The nanobody covered a patch of a Flexistipes transporter made of a short strand, the loop following it, and two neighbouring helical segments. The surface mixed hydrophobic and aromatic side chains with charged groups and accessible backbone. All structures and outcomes here come from prediction, and real binding may differ.

Target sequence, possibly a single domain: MPGEKSLEKLLRFMNPSLGENEFIFCSLSGSGLSEYSYLSPEAAVLEEEGISLVISKNKADEHNLKYDTVFKKITLNVHSGLDAVGLTAIVSGKLYKENIPANMTAGFFHDHIFVPAQRAEEAMEALSKIKSEDL

Starting nanobody: QVQLQESGGGLVQPGGSLRLSCAASGFTFSDYILRWYRQAPGEEREFVAFIAPGGSYTNYADSVKGRFTISRDNGKNTLYLQMNSLKPEDTAVYFCVAEAINEPESWGQGTQVTVSS

Here is the predicted structure of the unmutated complex.
Amino acid sequence: MPGEKSLEKLLRFMNPSLGENEFIFCSLSGSGLSEYSYLSPEAAVLEEEGISLVISKNKADEHNLKYDTVFKKITLNVHSGLDAVGLTAIVSGKLYKENIPANMTAGFFHDHIFVPAQRAEEAMEALSKIKSEDL
Amino acid sequence: QVQLQESGGGLVQPGGSLRLSCAASGFTFSDYILRWYRQAPGEEREFVAFIAPGGSYTNYADSVKGRFTISRDNGKNTLYLQMNSLKPEDTAVYFCVAEAINEPESWGQGTQVTVSS
């Protein structure tokens, strides 16, 4: 466990922010990511089954792509110099205790969390309540 | 169960035109991404054209841009490929391909196009 002061600084620097945009997750076939550039993907992961994409709901609707769950993105305001190893566990654990589905995505500078859009404010409230005893 | 049947292939002279059709059944056609692929003897399958489910976006291989037009009629559950200014190198079996997100592709059996003087 990081020292209490160190973890307290990580939690303080976390400062989660909720983005306004809505996103969907999908899988599509294809030989390369460039085929889907017209969707302006927020994120992409190559998998054996195809290309997993996170695209804005607006783009999905514009091109009549069907989806089920709509997500919002929460950004954790920590940098790579404050590696979030313990932070990831705390954040995921807190959302798990609230039974909120969460999809974590690591950016170069920040970690991001995609949660169901209708649970987004609830998730933000849960994250604001993380205390040292949640360790 | 997705069913796709291509038609409209045949023999045509260089500079000629053909219109391929792909009749679809067994699924909600308007929900699907549609593509044309082609395969010449001894070669790998080659992407030709793409159309989004609502028809809002199309894309083409560089080799056919300006000559081929993909379109869809969601009321008739039919995909089209209008092929103009045909060249001998367009000779291939042309395949209709359909995909909904989160599902694997479905392929038709293909229709032969031969461009020969």

Numbering runs sequentially along each chain, without an antibody scheme. At the outset, the binder's CDR3 lay along target residues Cys26 to Ser29, CDR2 faced Tyr38 and Glu62 to Leu65, and CDR1 reached Leu28, Glu35, Tyr36, Leu65 and Lys66. Each trial was compared with the parent sequence, meaning the best design up to that point.

The first trial changed Tyr57 to Arg in CDR2, which was predicted to be severely damaging. The tyrosine had packed against target Tyr38 and His63, and the variant could not be placed with confidence. A flexible, charged chain was probably a poor substitute for a flat ring beside these aromatic residues.

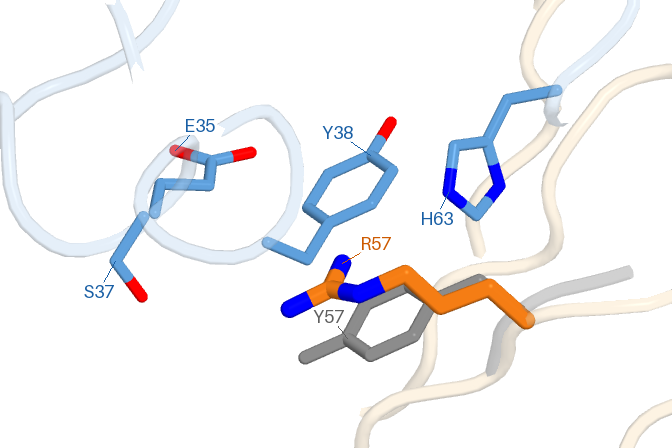
Tyr57 to Arg, overlaid on the parent's pose near target Tyr38 and His63, with the old side chain gray, the new one orange and target residues blue. Only one of the repeated predictions is pictured each time, with dashes for its possible hydrogen bonds; the text goes by what most predictions agree on, which may be fewer bonds.

Phe50 to Glu, Gly54 to Tyr and Ile101 to Arg together were expected to give a much weaker binder. Phe50 had rested on target Tyr38, Gly54 had grazed His63 and Asn64, and Ile101 had packed against Cys26, Leu28 and Lys66. No reliable pose emerged. Putting charges at two hydrophobic contacts may have been costly, as may the added bulk at position 54.

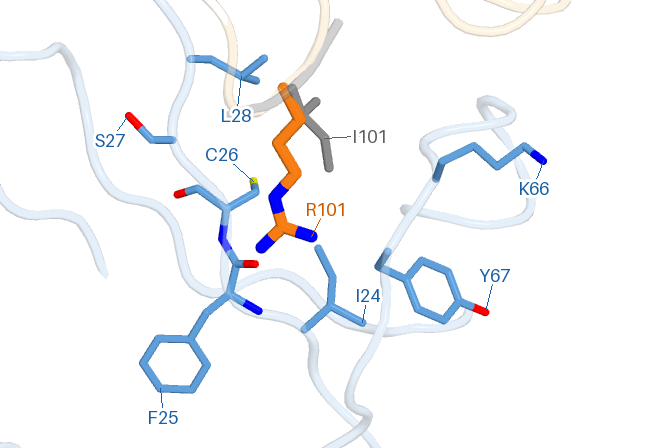
Ile101 to Arg, overlaid on the parent's pose beside target Cys26, Leu28 and Lys66.

Gly54 to Val, on its own, was expected to hurt badly. The glycine had only brushed target His63 and Asn64, yet with valine the docking became uncertain. So light a contact did not explain the result, though a branched, wholly nonpolar group may have suited this polar edge poorly.

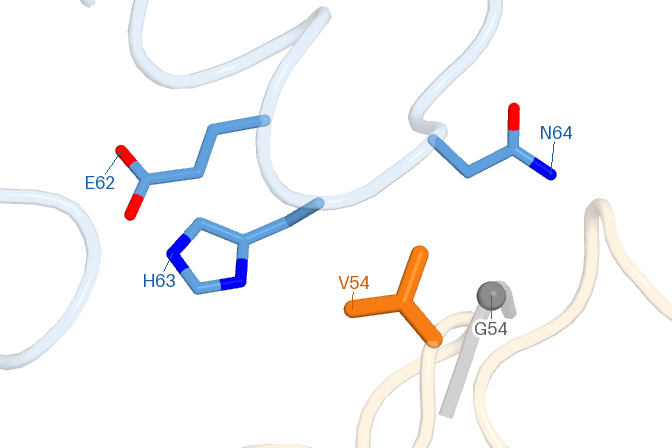
Gly54 to Val near target Glu62, His63 and Asn64.

The next trial combined Phe50 to Leu, Glu99 to Asp and Asn102 to Ser, and the prediction was for far weaker binding. In the parent, Phe50 met target Tyr38, Glu99 packed on Leu28 and Ser29 and hydrogen bonded to the latter, and Asn102 bonded to the backbone of Ser27. The variant had no dependable pose. The shorter CDR3 side chains may have fallen short of their partners, but neither was tested alone.

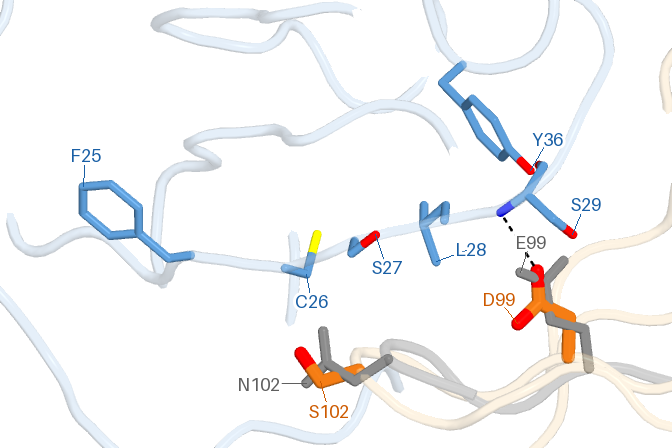
Glu99 to Asp and Asn102 to Ser beside target Ser27, Leu28, Ser29 and Tyr36.

Changing Asp31 to Gly in CDR1 was predicted to be highly damaging. The aspartate had lain against target Lys66, and without it no convincing complex formed. Glycine removed a complementary charge and may also have loosened the loop.

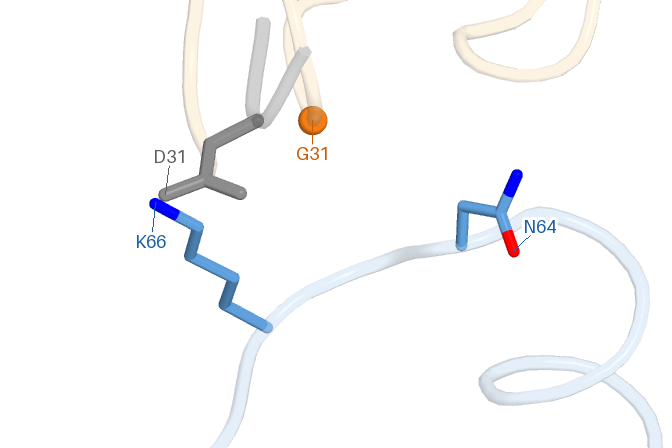
Asp31 to Gly near target Asn64 and Lys66.

With Asn102 to Ile, the nanobody was expected to be a far weaker binder. Asparagine had engaged the backbone of target Ser27 through both its main chain and its side chain. Isoleucine cannot make the side-chain hydrogen bond, which may be why the binding mode became ill defined.

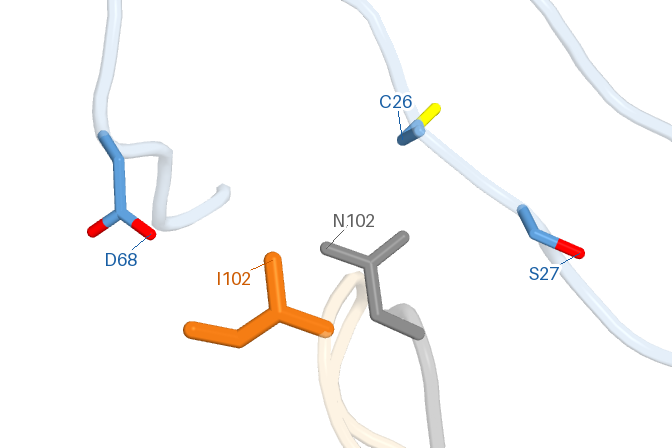
Asn102 to Ile beside target Cys26, Ser27 and Asp68.

Phe50 to Leu, Pro53 to Thr and Ile101 to Phe were jointly predicted to do heavy damage. The original residues had packed on target Tyr38, on Asn64 and Leu65, and on Cys26, Leu28 and Lys66, respectively. No trustworthy pose remained. A rigid ring at position 101 might have crowded the strand, although the other substitutions could have contributed.

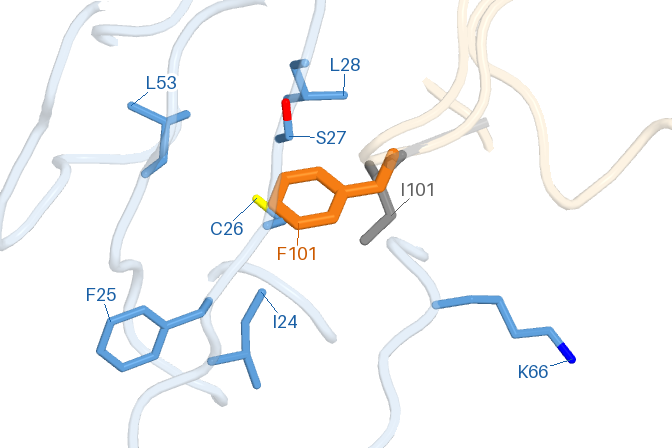
Ile101 to Phe, overlaid on the parent's pose near target Ile24, Cys26, Leu28 and Lys66.

Arg35 to His, Tyr57 to Leu and Asn102 to Ser came next, and were expected to hurt greatly. Arg35 had formed a salt bridge with target Glu35 and a hydrogen bond to Tyr36, which a shorter, mostly neutral histidine would struggle to keep. The ring against Tyr38 and the amide facing Ser27 were removed as well, so the uncertain docking had several possible causes.

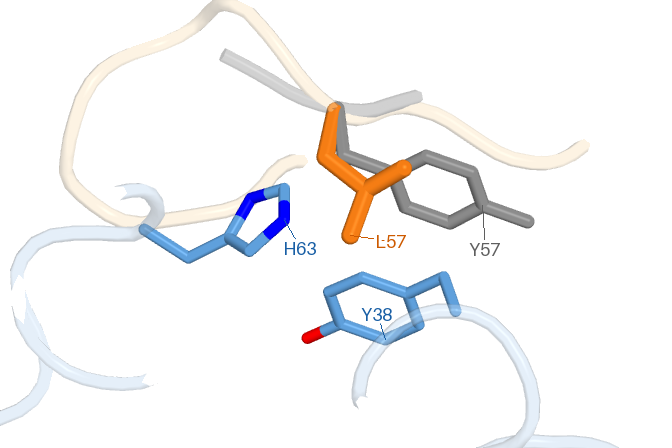
Tyr57 to Leu, overlaid on the parent's pose beside target Tyr38 and His63.

Three leucines were introduced together, Asp31 to Leu, Tyr57 to Leu and Asn102 to Leu, for a much weaker predicted binder. They replaced an acid beside target Lys66, a ring against Tyr38 and His63, and an amide bonded to Ser27. The complex was unresolved, suggesting that hydrophobicity alone could not replace this set of interactions.

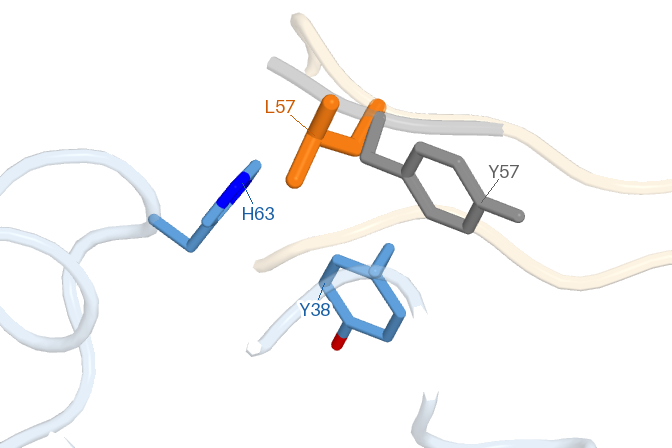
Tyr57 to Leu from the triple leucine variant, overlaid on the parent's pose near target Tyr38 and His63.

Another trial made Phe50 to Leu, Ile101 to Leu and Glu105 to Leu, a combination predicted to be advantageous. Leu50 kept the packing on target Tyr38. Leu101 still met Cys26 and Leu28 but touched Leu65 in place of Lys66, plausibly a better hydrophobic match. Leu105 stayed against Ser29 while giving up the glutamate's hydrogen bond.

Elsewhere, binder Pro53 gained packing on target His63 as Ser56 lost its hydrogen bond there, and Glu99 traded some of its Ser29 contacts for a hydrogen bond to Tyr36. No single substitution could be credited, but Leu50 was evidently compatible with the site despite appearing in two damaging combinations. This variant replaced the starting design as the parent sequence.

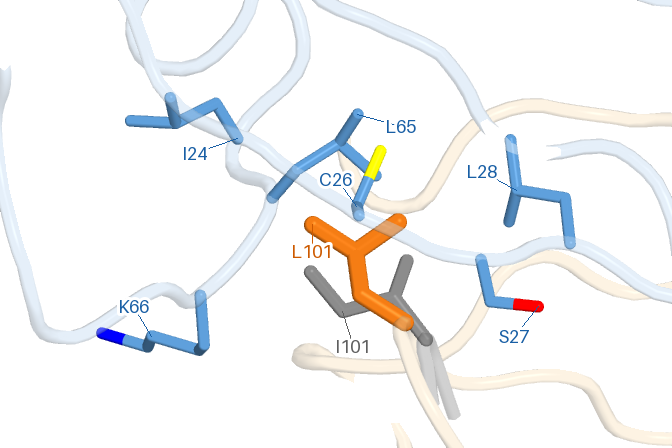
Ile101 to Leu among target Cys26, Leu28, Leu65 and Lys66.

On that background, Pro53 to Gln was expected to hurt considerably. Proline had packed against target His63, Asn64 and Leu65, whereas glutamine offered only a hydrogen bond to the His63 backbone. Binder Ile33 also lost its contact with Leu65. The new bond apparently did not repay the lost packing.

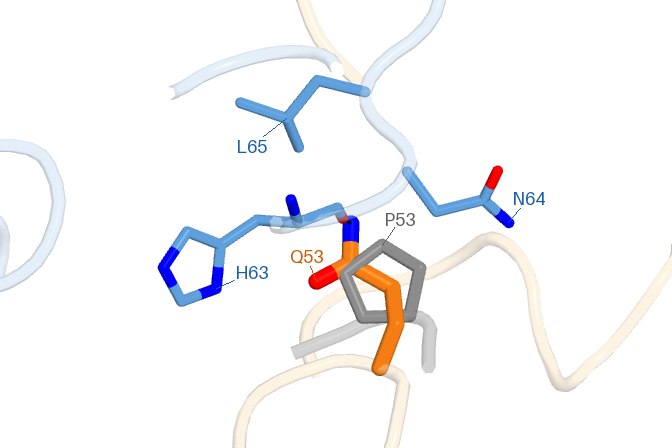
Pro53 to Gln beside target His63, Asn64 and Leu65.

Gly54 to Thr was expected to help. Where glycine had scarcely reached the target, threonine packed on His63. New hydrogen bonds also appeared from binder Asp31 to target Asn64, and from binder Glu99 to the backbone of target Gly30. Threonine is about the size of valine, so its hydroxyl may have suited this polar edge better, though valine had been tried on a different parent. Thr54 was carried forward.

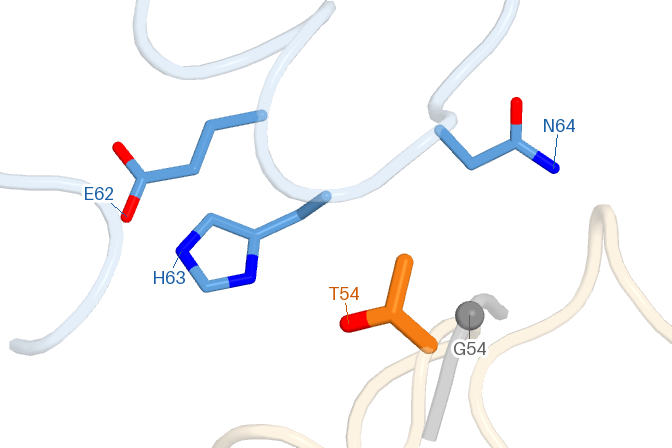
Gly54 to Thr near target Glu62, His63 and Asn64.

Ser30 to Met, Arg35 to Met and Pro53 to Leu were predicted to be very damaging as a group. Binder Ser30 had bonded through its backbone to target Asn64, Arg35 had held Glu35 and Tyr36, and Pro53 had packed on His63 and Leu65. The variant found no secure position. Methionine could not preserve the salt bridge, and leucine may have been too large at position 53.

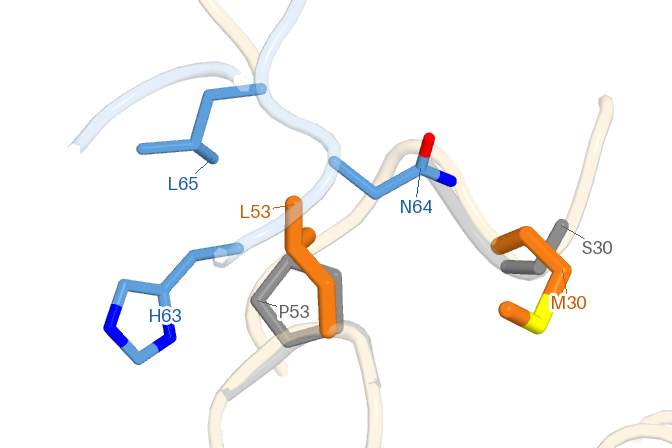
Pro53 to Leu and Ser30 to Met, overlaid on the parent's pose near target His63, Asn64 and Leu65.

A variant carrying Ser30 to Asp, Leu34 to Met and Pro53 to Ala was expected to be a stronger binder. Asp30 retained the backbone hydrogen bond to target Asn64, and neither residue at position 34 made a consistent target contact. Ala53 only skimmed His63 and Asn64, so proline's packing was dispensable in this setting. These contacts did not account for the gain. All three substitutions entered the parent sequence.

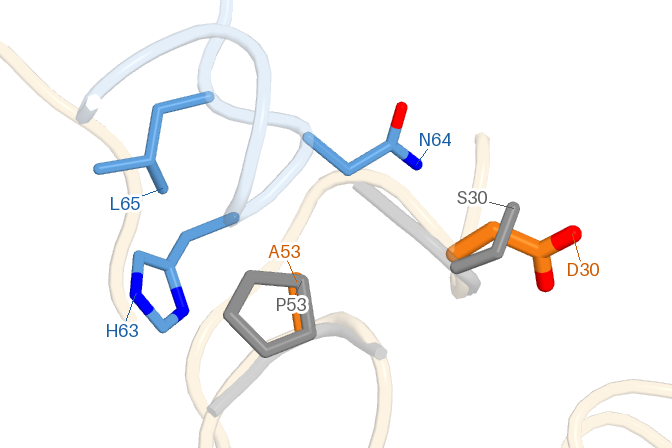
Pro53 to Ala and Ser30 to Asp beside target His63, Asn64 and Leu65.

Leu50 to His, Ala53 to Thr and Leu101 to Tyr gave a far weaker binder in the prediction. Leu50 had by then settled against target Glu35, Ala53 lay lightly by His63 and Asn64, and Leu101 packed on Cys26, Leu28 and Leu65. The pose became unreliable. As in an earlier damaging set, Thr53 came with an aromatic residue at position 101, so their effects could not be separated.

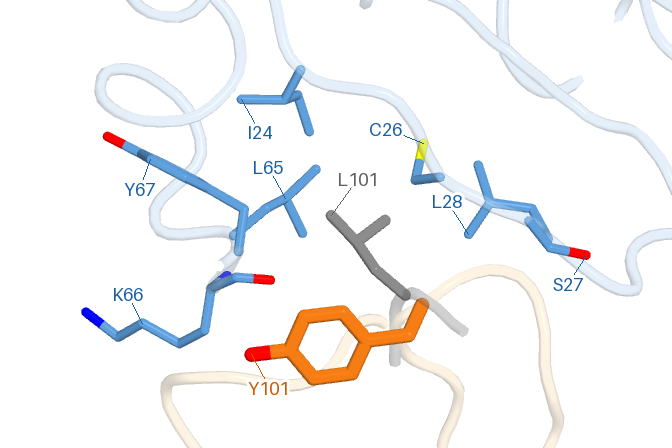
Leu101 to Tyr, overlaid on the parent's pose among target Cys26, Leu28, Leu65 and Lys66.

Ile33 to Arg was predicted to be strongly damaging. Isoleucine had packed on target Leu65, and the arginine variant could not be docked convincingly. A long, charged side chain probably fitted poorly against this hydrophobic spot.

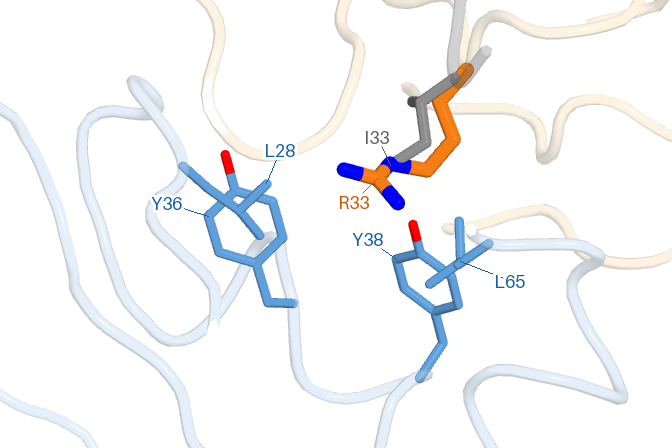
Ile33 to Arg near target Leu28, Tyr36, Tyr38 and Leu65.

The best design overall therefore carried Asp30, Met34, Leu50, Ala53, Thr54, Leu101 and Leu105. It was expected to be a much stronger binder than the starting nanobody, although confidence in its interface was only moderate.

Final sequence: QVQLQESGGGLVQPGGSLRLSCAASGFTFDDYIMRWYRQAPGEEREFVALIAATGSYTNYADSVKGRFTISRDNGKNTLYLQMNSLKPEDTAVYFCVAEALNEPLSWGQGTQVTVSS

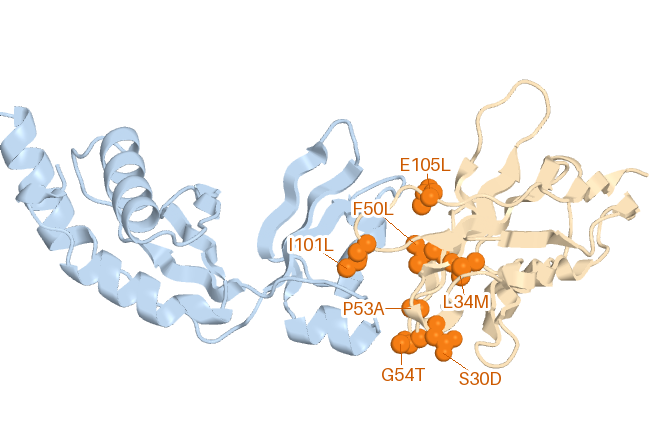
The final complex, with the target pale blue, the binder pale orange and side chains that differ from the start shown as orange spheres.

For this target, the predictions favored aliphatic side chains at binder positions 33 and 101, covering target Leu65, Leu28 and Cys26, and an aromatic Tyr57 against target Tyr38. Around that packing, the best design kept binder Asp31 in a salt bridge with Lys66, Arg35 paired with Glu35 and Tyr36, Glu99 bonded to Tyr36 and the Ser29 backbone, and Asn102 bonded to the Ser27 backbone. Beside target His63, the favored binder residues were compact, with alanine or proline at 53 and threonine at 54, while leucine served at 50 and 105.

The predictions argued against arginine at binder positions 33 and 57, glycine at 31, glutamine at 53, valine at 54 and isoleucine at 102. Replacing Arg35, shortening Glu99 or putting a ring or charge at 101 also looked risky, though that evidence came only from combined substitutions.